The target is a bacterial CENP-V/GFA domain-containing protein.

Target sequence: MTTTGGCYCGEIRYEADGEPVMKGECHCRECQYLTGGQANDFMAMPTAGFRYTKGEPKKFKRSDLDHAVTREFCGTCGTHILTRSPALPDAVILKVGSLDDTSLFGQPQVVMQTADAPSFHHIPEGIPSFERFPG

Starting antibody Fv, numbered sequentially along each chain: VH: EVQLVQSGAEVKKPGSSVKVSCKASGYTFNNYNDSWVRQAPGQGLEWMGEIRLILETTYYAQKFQGRVTITADESTSTAYMELSSLRSEDTAVYYCARSKFLSPSALLYWGQGTLVTVSS VL: NFMLTQPHSVSESPGKTVTISCTRSSGNIEGHSVQWYQQRPGSAPTTVIYRNSDRPSGVPDRFSGSIDSSSNSASLTISGLKTEDEADYYCQSSDVIINILVFGGGTKLTVL

Predicted starting complex, target first:
Amino acid sequence: MTTTGGCYCGEIRYEADGEPVMKGECHCRECQYLTGGQANDFMAMPTAGFRYTKGEPKKFKRSDLDHAVTREFCGTCGTHILTRSPALPDAVILKVGSLDDTSLFGQPQVVMQTADAPSFHHIPEGIPSFERFPG
Amino acid sequence: EVQLVQSGAEVKKPGSSVKVSCKASGYTFNNYNDSWVRQAPGQGLEWMGEIRLILETTYYAQKFQGRVTITADESTSTAYMELSSLRSEDTAVYYCARSKFLSPSALLYWGQGTLVTVSS
Amino acid sequence: NFMLTQPHSVSESPGKTVTISCTRSSGNIEGHSVQWYQQRPGSAPTTVIYRNSDRPSGVPDRFSGSIDSSSNSASLTISGLKTEDEADYYCQSSDVIINILVFGGGTKLTVL
Repeated sequence: MTTTGGCYCGEIRYEADGEPVMKGECHCRECQYLTGGQANDFMAMPTAGFRYTKGEPKKFKRSDLDHAVTREFCGTCGTHILTRSPALPDAVILKVGSLDDTSLFGQPQVVMQTADAPSFHHIPEGIPSFERFPG
Repeated sequence: EVQLVQSGAEVKKPGSSVKVSCKASGYTFNNYNDSWVRQAPGQGLEWMGEIRLILETTYYAQKFQGRVTITADESTSTAYMELSSLRSEDTAVYYCARSKFLSPSALLYWGQGTLVTVSS
Repeated sequence: NFMLTQPHSVSESPGKTVTISCTRSSGNIEGHSVQWYQQRPGSAPTTVIYRNSDRPSGVPDRFSGSIDSSSNSASLTISGLKTEDEADYYCQSSDVIINILVFGGGTKLTVL
């Protein structure tokens, strides 16, 4: 299965082969900054199957944190594409908003970082939920 | 500290099945994946398969597909590996190992091993 | 679907540095993390490197791991070699698209 997507302005395009390792929803503060206040819905996709087919993202990594993640986004329109984590070298954390077909997400299989969720976040019932990360 | 304790050594006849258990202690069972690795006498390590405990999905090495079943019991913090249709070449030490939920490739914690001897 | 090739044995004197290679036969080694395990005789394996270069708590910093994408290989380097480092060492990687793990054949390290 090849999943496709890109940024809002069309300058960045990608393909992602394989099935999601996991479909998740993260309520952490870092994700709230990136989404503008909501939780971050993501598909963890195999790193080896991911490729940019057009354009190059801008990258951001905090220099003041050990093991900081790298965030990749369009420098022109600001669309956040994915996060790469040193803790998860085998997956890219693909942001659902960048998918051509957002219905591929369906609903999360796991919800995490609920300890950071403000009162206006909805936490889905019946889905394994974690105050922090699982594991 | 995560500790994995496996069931004791077994002697089995060809054609039978064996079920090895792996009980976790010290931390939350569901935050990990359970993987099984065997080692025949004088040989290297061989991956058999895994169960991703939160998602309850299983993956098996092609060599063992159809003969191996990996299951888990959350209430007892125990994972199980069952190997059927045993042959003499299945004589080996069987290890369980755990990886973190989102990092299944990295086997961080290992059980002590269970010797399974298949002889007539 | 792929193999990891390690030398059968390596040896070196105490205090010196040894490097153990691990070459992937197909698919890019980059994108599929590499782990290294130490196994002393009669014992279970223990993890000395994971995620290409990370050390679990308690593993000395003289153990280091690296990736060379151009040769499609990984390396375990042990500096300041000690007699207690004498063991079998296995590399392991995966195919994250089809969800399988593969071990290398193992390398016997002798400390002379």

Every structure and outcome here is a computed prediction, and none comes from a binding measurement.

The starting design is the reference against which we judge heavy-chain Phe101 to His, and this variant ranks lower. In CDR-H3, Phe101 rests against the target's Met22, Val110 and Pro134, all of them nonpolar. With histidine, the antibody cannot be placed reliably on the target, so there are no new contacts to compare. A reasonable inference is that a polar ring suits this hydrophobic patch poorly. Phe101 stays.

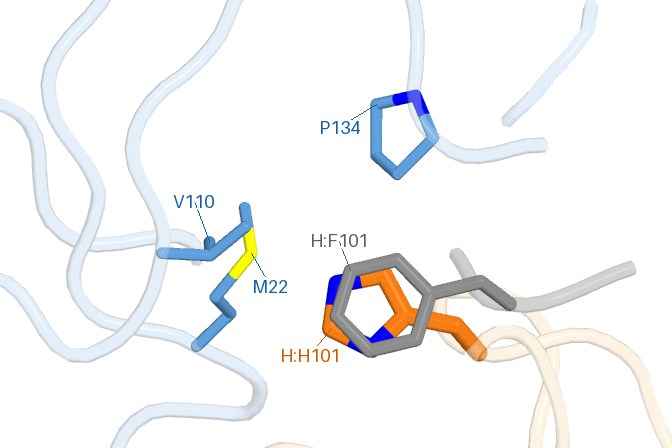
Heavy-chain Phe101 to His, with the old side chain in gray, the new one in orange, and the target's Met22, Val110 and Pro134 in blue. In every panel, a dashed line is a polar contact in that particular model; the text goes by what most predictions agree on, which may be fewer bonds.

Light-chain Ser33 to Asn, in CDR-L1, ranks lower than the reference. Serine hydrogen-bonds to the target's Asp90 through both its backbone and its hydroxyl, whereas the asparagine variant has no dependable predicted arrangement. Asparagine can also donate hydrogen bonds, but these depend on distance and angle, and its longer side chain probably cannot reproduce the fit of serine.

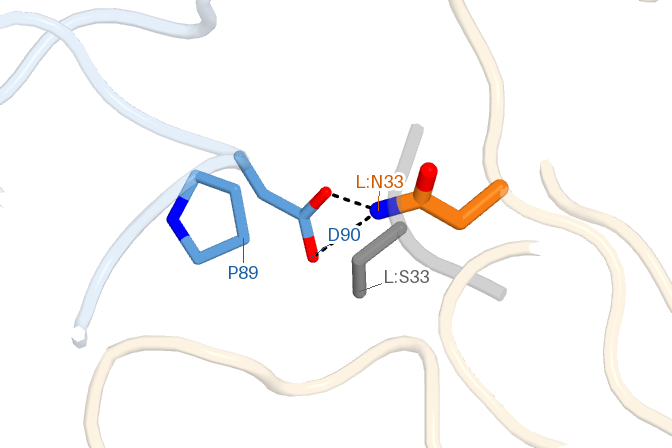
Light-chain Ser33 to Asn, beside the target's Pro89 and Asp90.

With light-chain Gly31 to Ala, the design ranks lower. This CDR-L1 glycine only grazes the target's Thr47, Ala48 and Asp90, yet adding a methyl group leaves the modelled complex uncertain. Such faint contacts do not explain the result, and the glycine is retained.

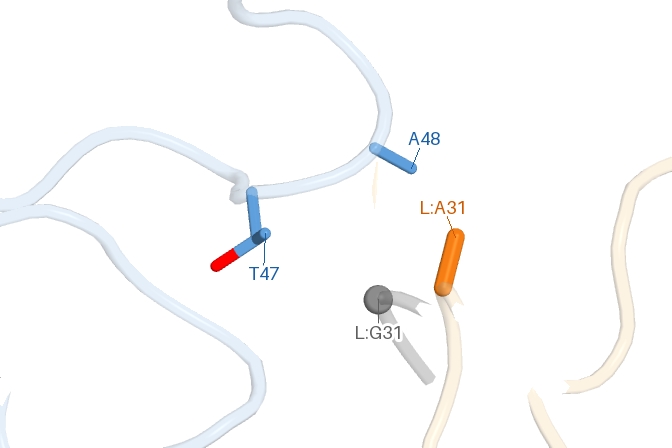
Light-chain Gly31 to Ala, near the target's Thr47 and Ala48.

In CDR-H2, heavy-chain Leu55 to Tyr gives a variant that ranks lower. Leucine lies against the target's Gln109, and with tyrosine no trustworthy placement emerges. The larger, more rigid aromatic side chain may be hard to accommodate there, although without a reliable structure that remains a guess. The starting design is still the reference.

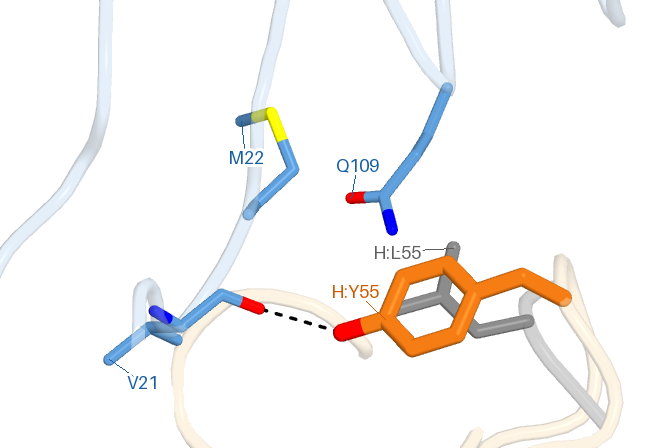
Heavy-chain Leu55 to Tyr, shown with the target's Val21, Met22 and Gln109.

Light-chain His32 to Asn ranks far higher and becomes the new reference. The histidine in CDR-L1 sits against the target's Ala48, while asparagine makes only glancing contact with that residue and with the target's Asp90. The gain therefore does not appear to come from added packing. A smaller polar side chain may let the loop settle more comfortably beside the aspartate, but the contacts alone do not establish this. Notice that less contact at a position can accompany a much better prediction.

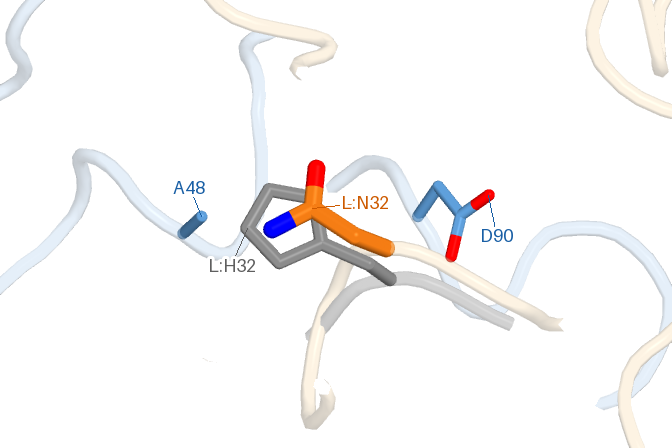
Light-chain His32 to Asn, with the target's Ala48 and Asp90.

Made on the reference that now carries light-chain Asn32, heavy-chain Phe101 to Tyr ranks lower. Phenylalanine reaches the target's Met22, Val110 and Pro134, but tyrosine keeps only the contact with Met22. The side chains differ by a hydroxyl, which is costly to bury without a hydrogen-bonding partner. As with histidine, the likely lesson is that this patch disfavors polar groups.

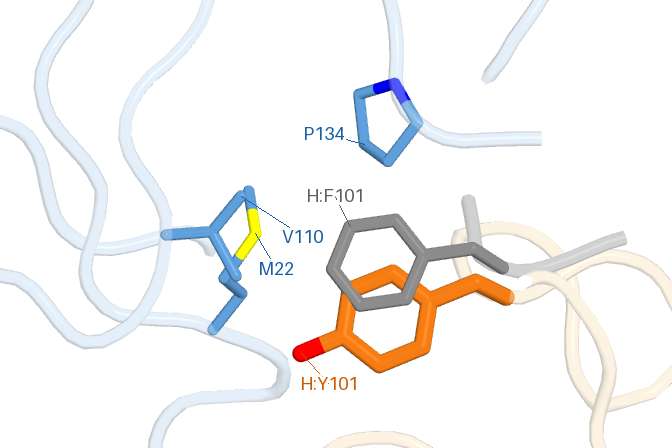
Heavy-chain Phe101 to Tyr, among the target's Met22, Val110 and Pro134.

The substitution light-chain Asn32 to Tyr ranks far lower. Asparagine's faint contacts with the target's Ala48 and Asp90 give way to a complex that cannot be modelled with confidence. Taken together with the original histidine, this suggests that a ring is too bulky for the position. Asn32 remains in the light chain.

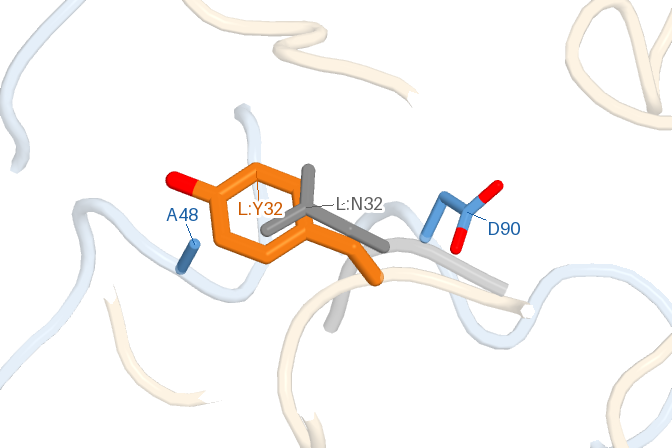
Light-chain Asn32 to Tyr, next to the target's Ala48 and Asp90.

Heavy-chain Ser105 to Gly ranks about level with the reference. This CDR-H3 serine hydrogen-bonds to the target's Asp90 in the starting design, but in the current reference it only brushes that residue. Glycine has no persistent contact with the target at all. Removing an already marginal interaction seems to cost little, and since nothing is gained, the serine is kept.

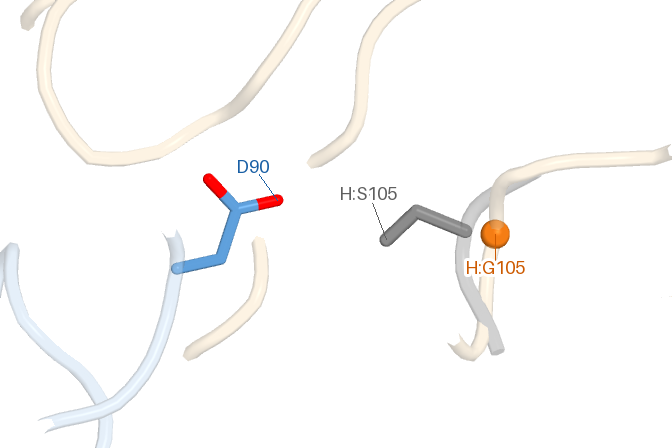
Heavy-chain Ser105 to Gly, drawn with the target's Asp90.

For light-chain Ser33 to Tyr, the ranking is far lower. In the reference, serine still holds the target's Asp90 through backbone and side-chain hydrogen bonds, and with tyrosine the prediction settles on no reliable arrangement. Tyrosine has a hydroxyl too, but carries it at the far end of a large ring. Both substitutions at this position point to a need for a short donor close to the backbone.

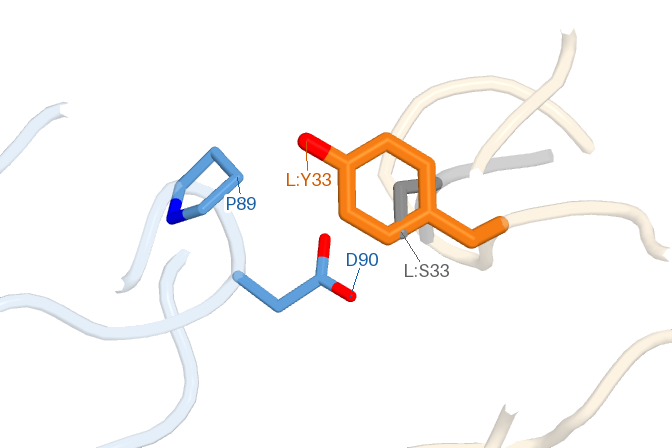
Light-chain Ser33 to Tyr, alongside the target's Pro89 and Asp90.

A variant carrying light-chain Gly31 to Trp ranks lower. Glycine just skims the target's Thr47, Ala48, Pro89 and Asp90, whereas tryptophan presses against Thr47 and Ala48. Elsewhere, heavy-chain Ser103 gains a hydrogen bond to the backbone of the target's Ala87. These added contacts do not account for the decline, and they show why a fuller-looking interface need not rank higher. The substitution is not carried forward.

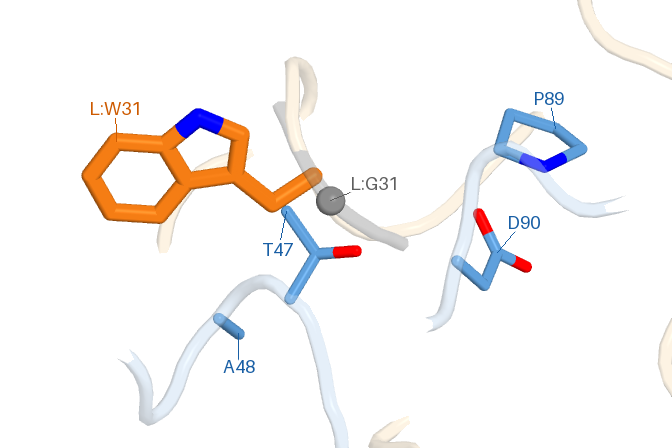
Light-chain Gly31 to Trp, with the target's Thr47, Ala48, Pro89 and Asp90.

Light-chain Asn32 to Leu ranks far lower than the reference. Where asparagine lightly meets the target's Ala48 and Asp90, leucine leaves the position of the antibody unresolved. This comparison is useful because the side chains are similar in length and branching, but leucine is nonpolar and somewhat bulkier. Set beside histidine and tyrosine, it suggests that this site near a charged aspartate prefers a residue that is both compact and polar.

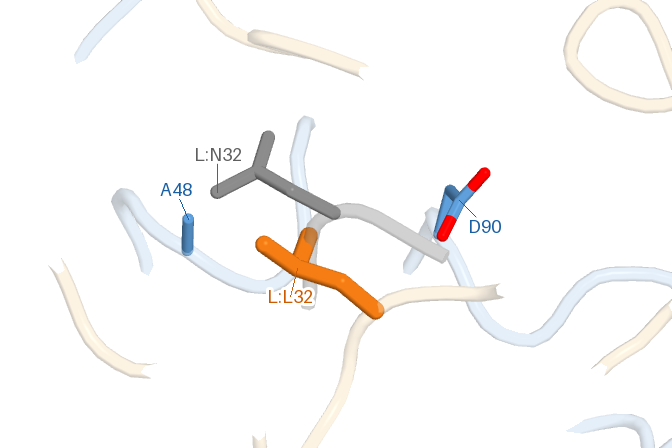
Light-chain Asn32 to Leu, near the target's Ala48 and Asp90.

In CDR-L3, light-chain Val96 to Leu ranks higher, and it joins light-chain Asn32 in the reference. Valine and leucine both lie against the target's Pro46 and Asp90, so no new partner explains the improvement. Leucine reaches one carbon farther and branches farther from the backbone, which may allow a snugger fit against the nonpolar ring of the proline.

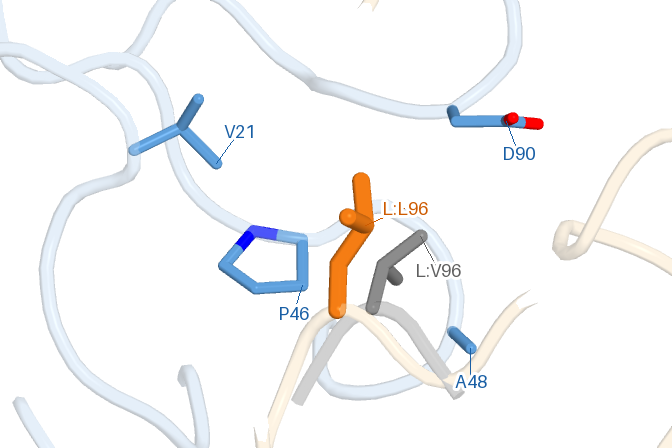
Light-chain Val96 to Leu, shown with the target's Val21, Pro46, Ala48 and Asp90.

Heavy-chain Leu102 to Val leaves the ranking essentially unchanged. The leucine in CDR-H3 contacts the target's Met22 and Leu88. Valine keeps both and adds the target's Phe133, while heavy-chain Pro104 comes to rest on the target's Val21. Either aliphatic side chain appears to serve on this hydrophobic surface, and the extra contacts bring no clear advantage. The reference keeps its leucine.

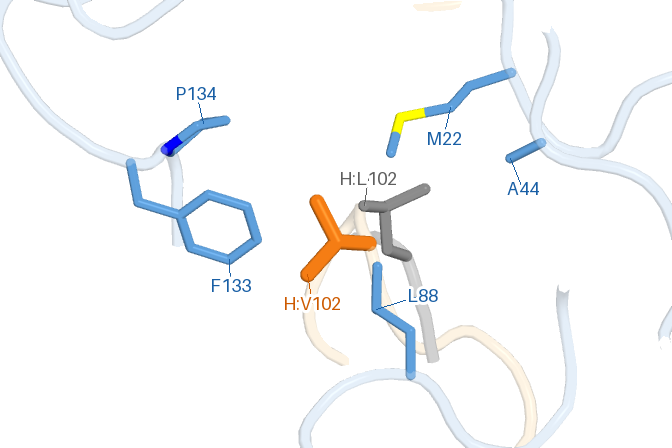
Heavy-chain Leu102 to Val, among the target's Met22, Ala44, Leu88, Phe133 and Pro134.

With heavy-chain Phe101 to Leu, the variant ranks higher and takes over as the reference. Leucine retains phenylalanine's contacts with the target's Val110 and Pro134 but gives up the one with Met22. Its neighbors change as well: heavy-chain Leu102 now lies against the target's Gly135 and forms a backbone-to-backbone hydrogen bond with it, and heavy-chain Pro104 meets the target's Val21. A smaller side chain that is still nonpolar plausibly lets CDR-H3 seat more closely, without the polar groups that histidine and tyrosine introduce. The effect of a substitution can thus extend along the loop.

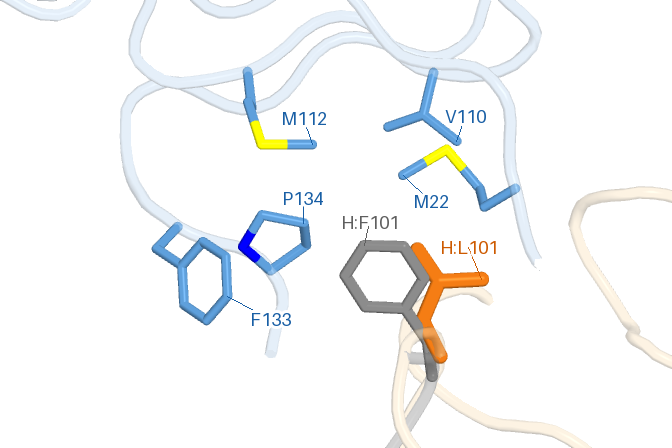
Heavy-chain Phe101 to Leu, with the target's Met22, Val110, Met112, Phe133 and Pro134.

Light-chain Gly31 to Gln ranks about the same as the reference and is not adopted. Glycine has only slight contact with the target's Thr47, Ala48 and Asp90. Glutamine settles against Thr47 and Ala48, and light-chain Ile97 also picks up a contact with the target's Ala48. The position can evidently hold a side chain, so simple crowding cannot explain all its results. Alanine, tryptophan and glutamine are each tested on a different reference, which also limits comparison among them.

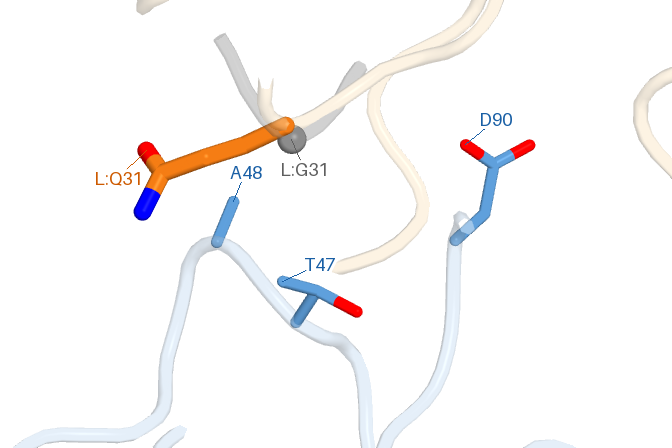
Light-chain Gly31 to Gln, beside the target's Thr47, Ala48 and Asp90.

The best design of the series combines light-chain His32 to Asn, light-chain Val96 to Leu and heavy-chain Phe101 to Leu. It ranks far higher than the start, and its interface is predicted with confidence.

Its sequence: VH: EVQLVQSGAEVKKPGSSVKVSCKASGYTFNNYNDSWVRQAPGQGLEWMGEIRLILETTYYAQKFQGRVTITADESTSTAYMELSSLRSEDTAVYYCARSKLLSPSALLYWGQGTLVTVSS VL: NFMLTQPHSVSESPGKTVTISCTRSSGNIEGNSVQWYQQRPGSAPTTVIYRNSDRPSGVPDRFSGSIDSSSNSASLTISGLKTEDEADYYCQSSDLIINILVFGGGTKLTVL

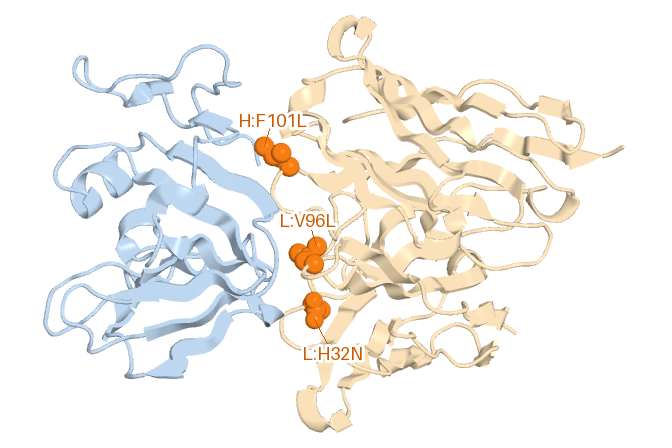
The whole final complex, with the target in pale blue, the antibody in pale orange, and the side chains that differ from the start as orange spheres.

Against this target, the predictions favor a nonpolar CDR-H3 laid across a hydrophobic surface. Heavy-chain position 101 does best with leucine among the residues tried, facing the target's Val110 and Pro134. Heavy-chain Leu102 covers the target's Met22, Leu88 and Phe133 and bonds through its backbone to Gly135; valine does about as well there when tested alongside heavy-chain Phe101. On either side, heavy-chain Lys100 and Pro104 meet the target's Gly135 and Val21, respectively.

The favored polar anchor is light-chain Ser33, hydrogen-bonded to the target's Asp90, with a compact, polar asparagine beside it at light-chain position 32. Nearby, the target's Pro46 is covered by light-chain Leu96 and Ile97, with leucine preferred to valine at position 96. Heavy-chain Leu55 is preferred to tyrosine against the target's Gln109. Other modelled contacts are untested by substitution: heavy-chain Asn31 and Ile54 meet the target's Phe130, Ile54 also reaches its Val110 and Pro128, and light-chain Arg51 lies along the target's Ala87 and Pro89 with a hydrogen bond to the Ala87 backbone.

The predictions disfavor polar rings at heavy-chain position 101, rings or leucine at light-chain position 32, and longer replacements for light-chain Ser33. Nothing tried improves on light-chain Gly31, even where contact increases, and the side chain of heavy-chain Ser105 appears dispensable. Overall, they favor matching the size and polarity of each side chain to its patch of the target over simply adding contact.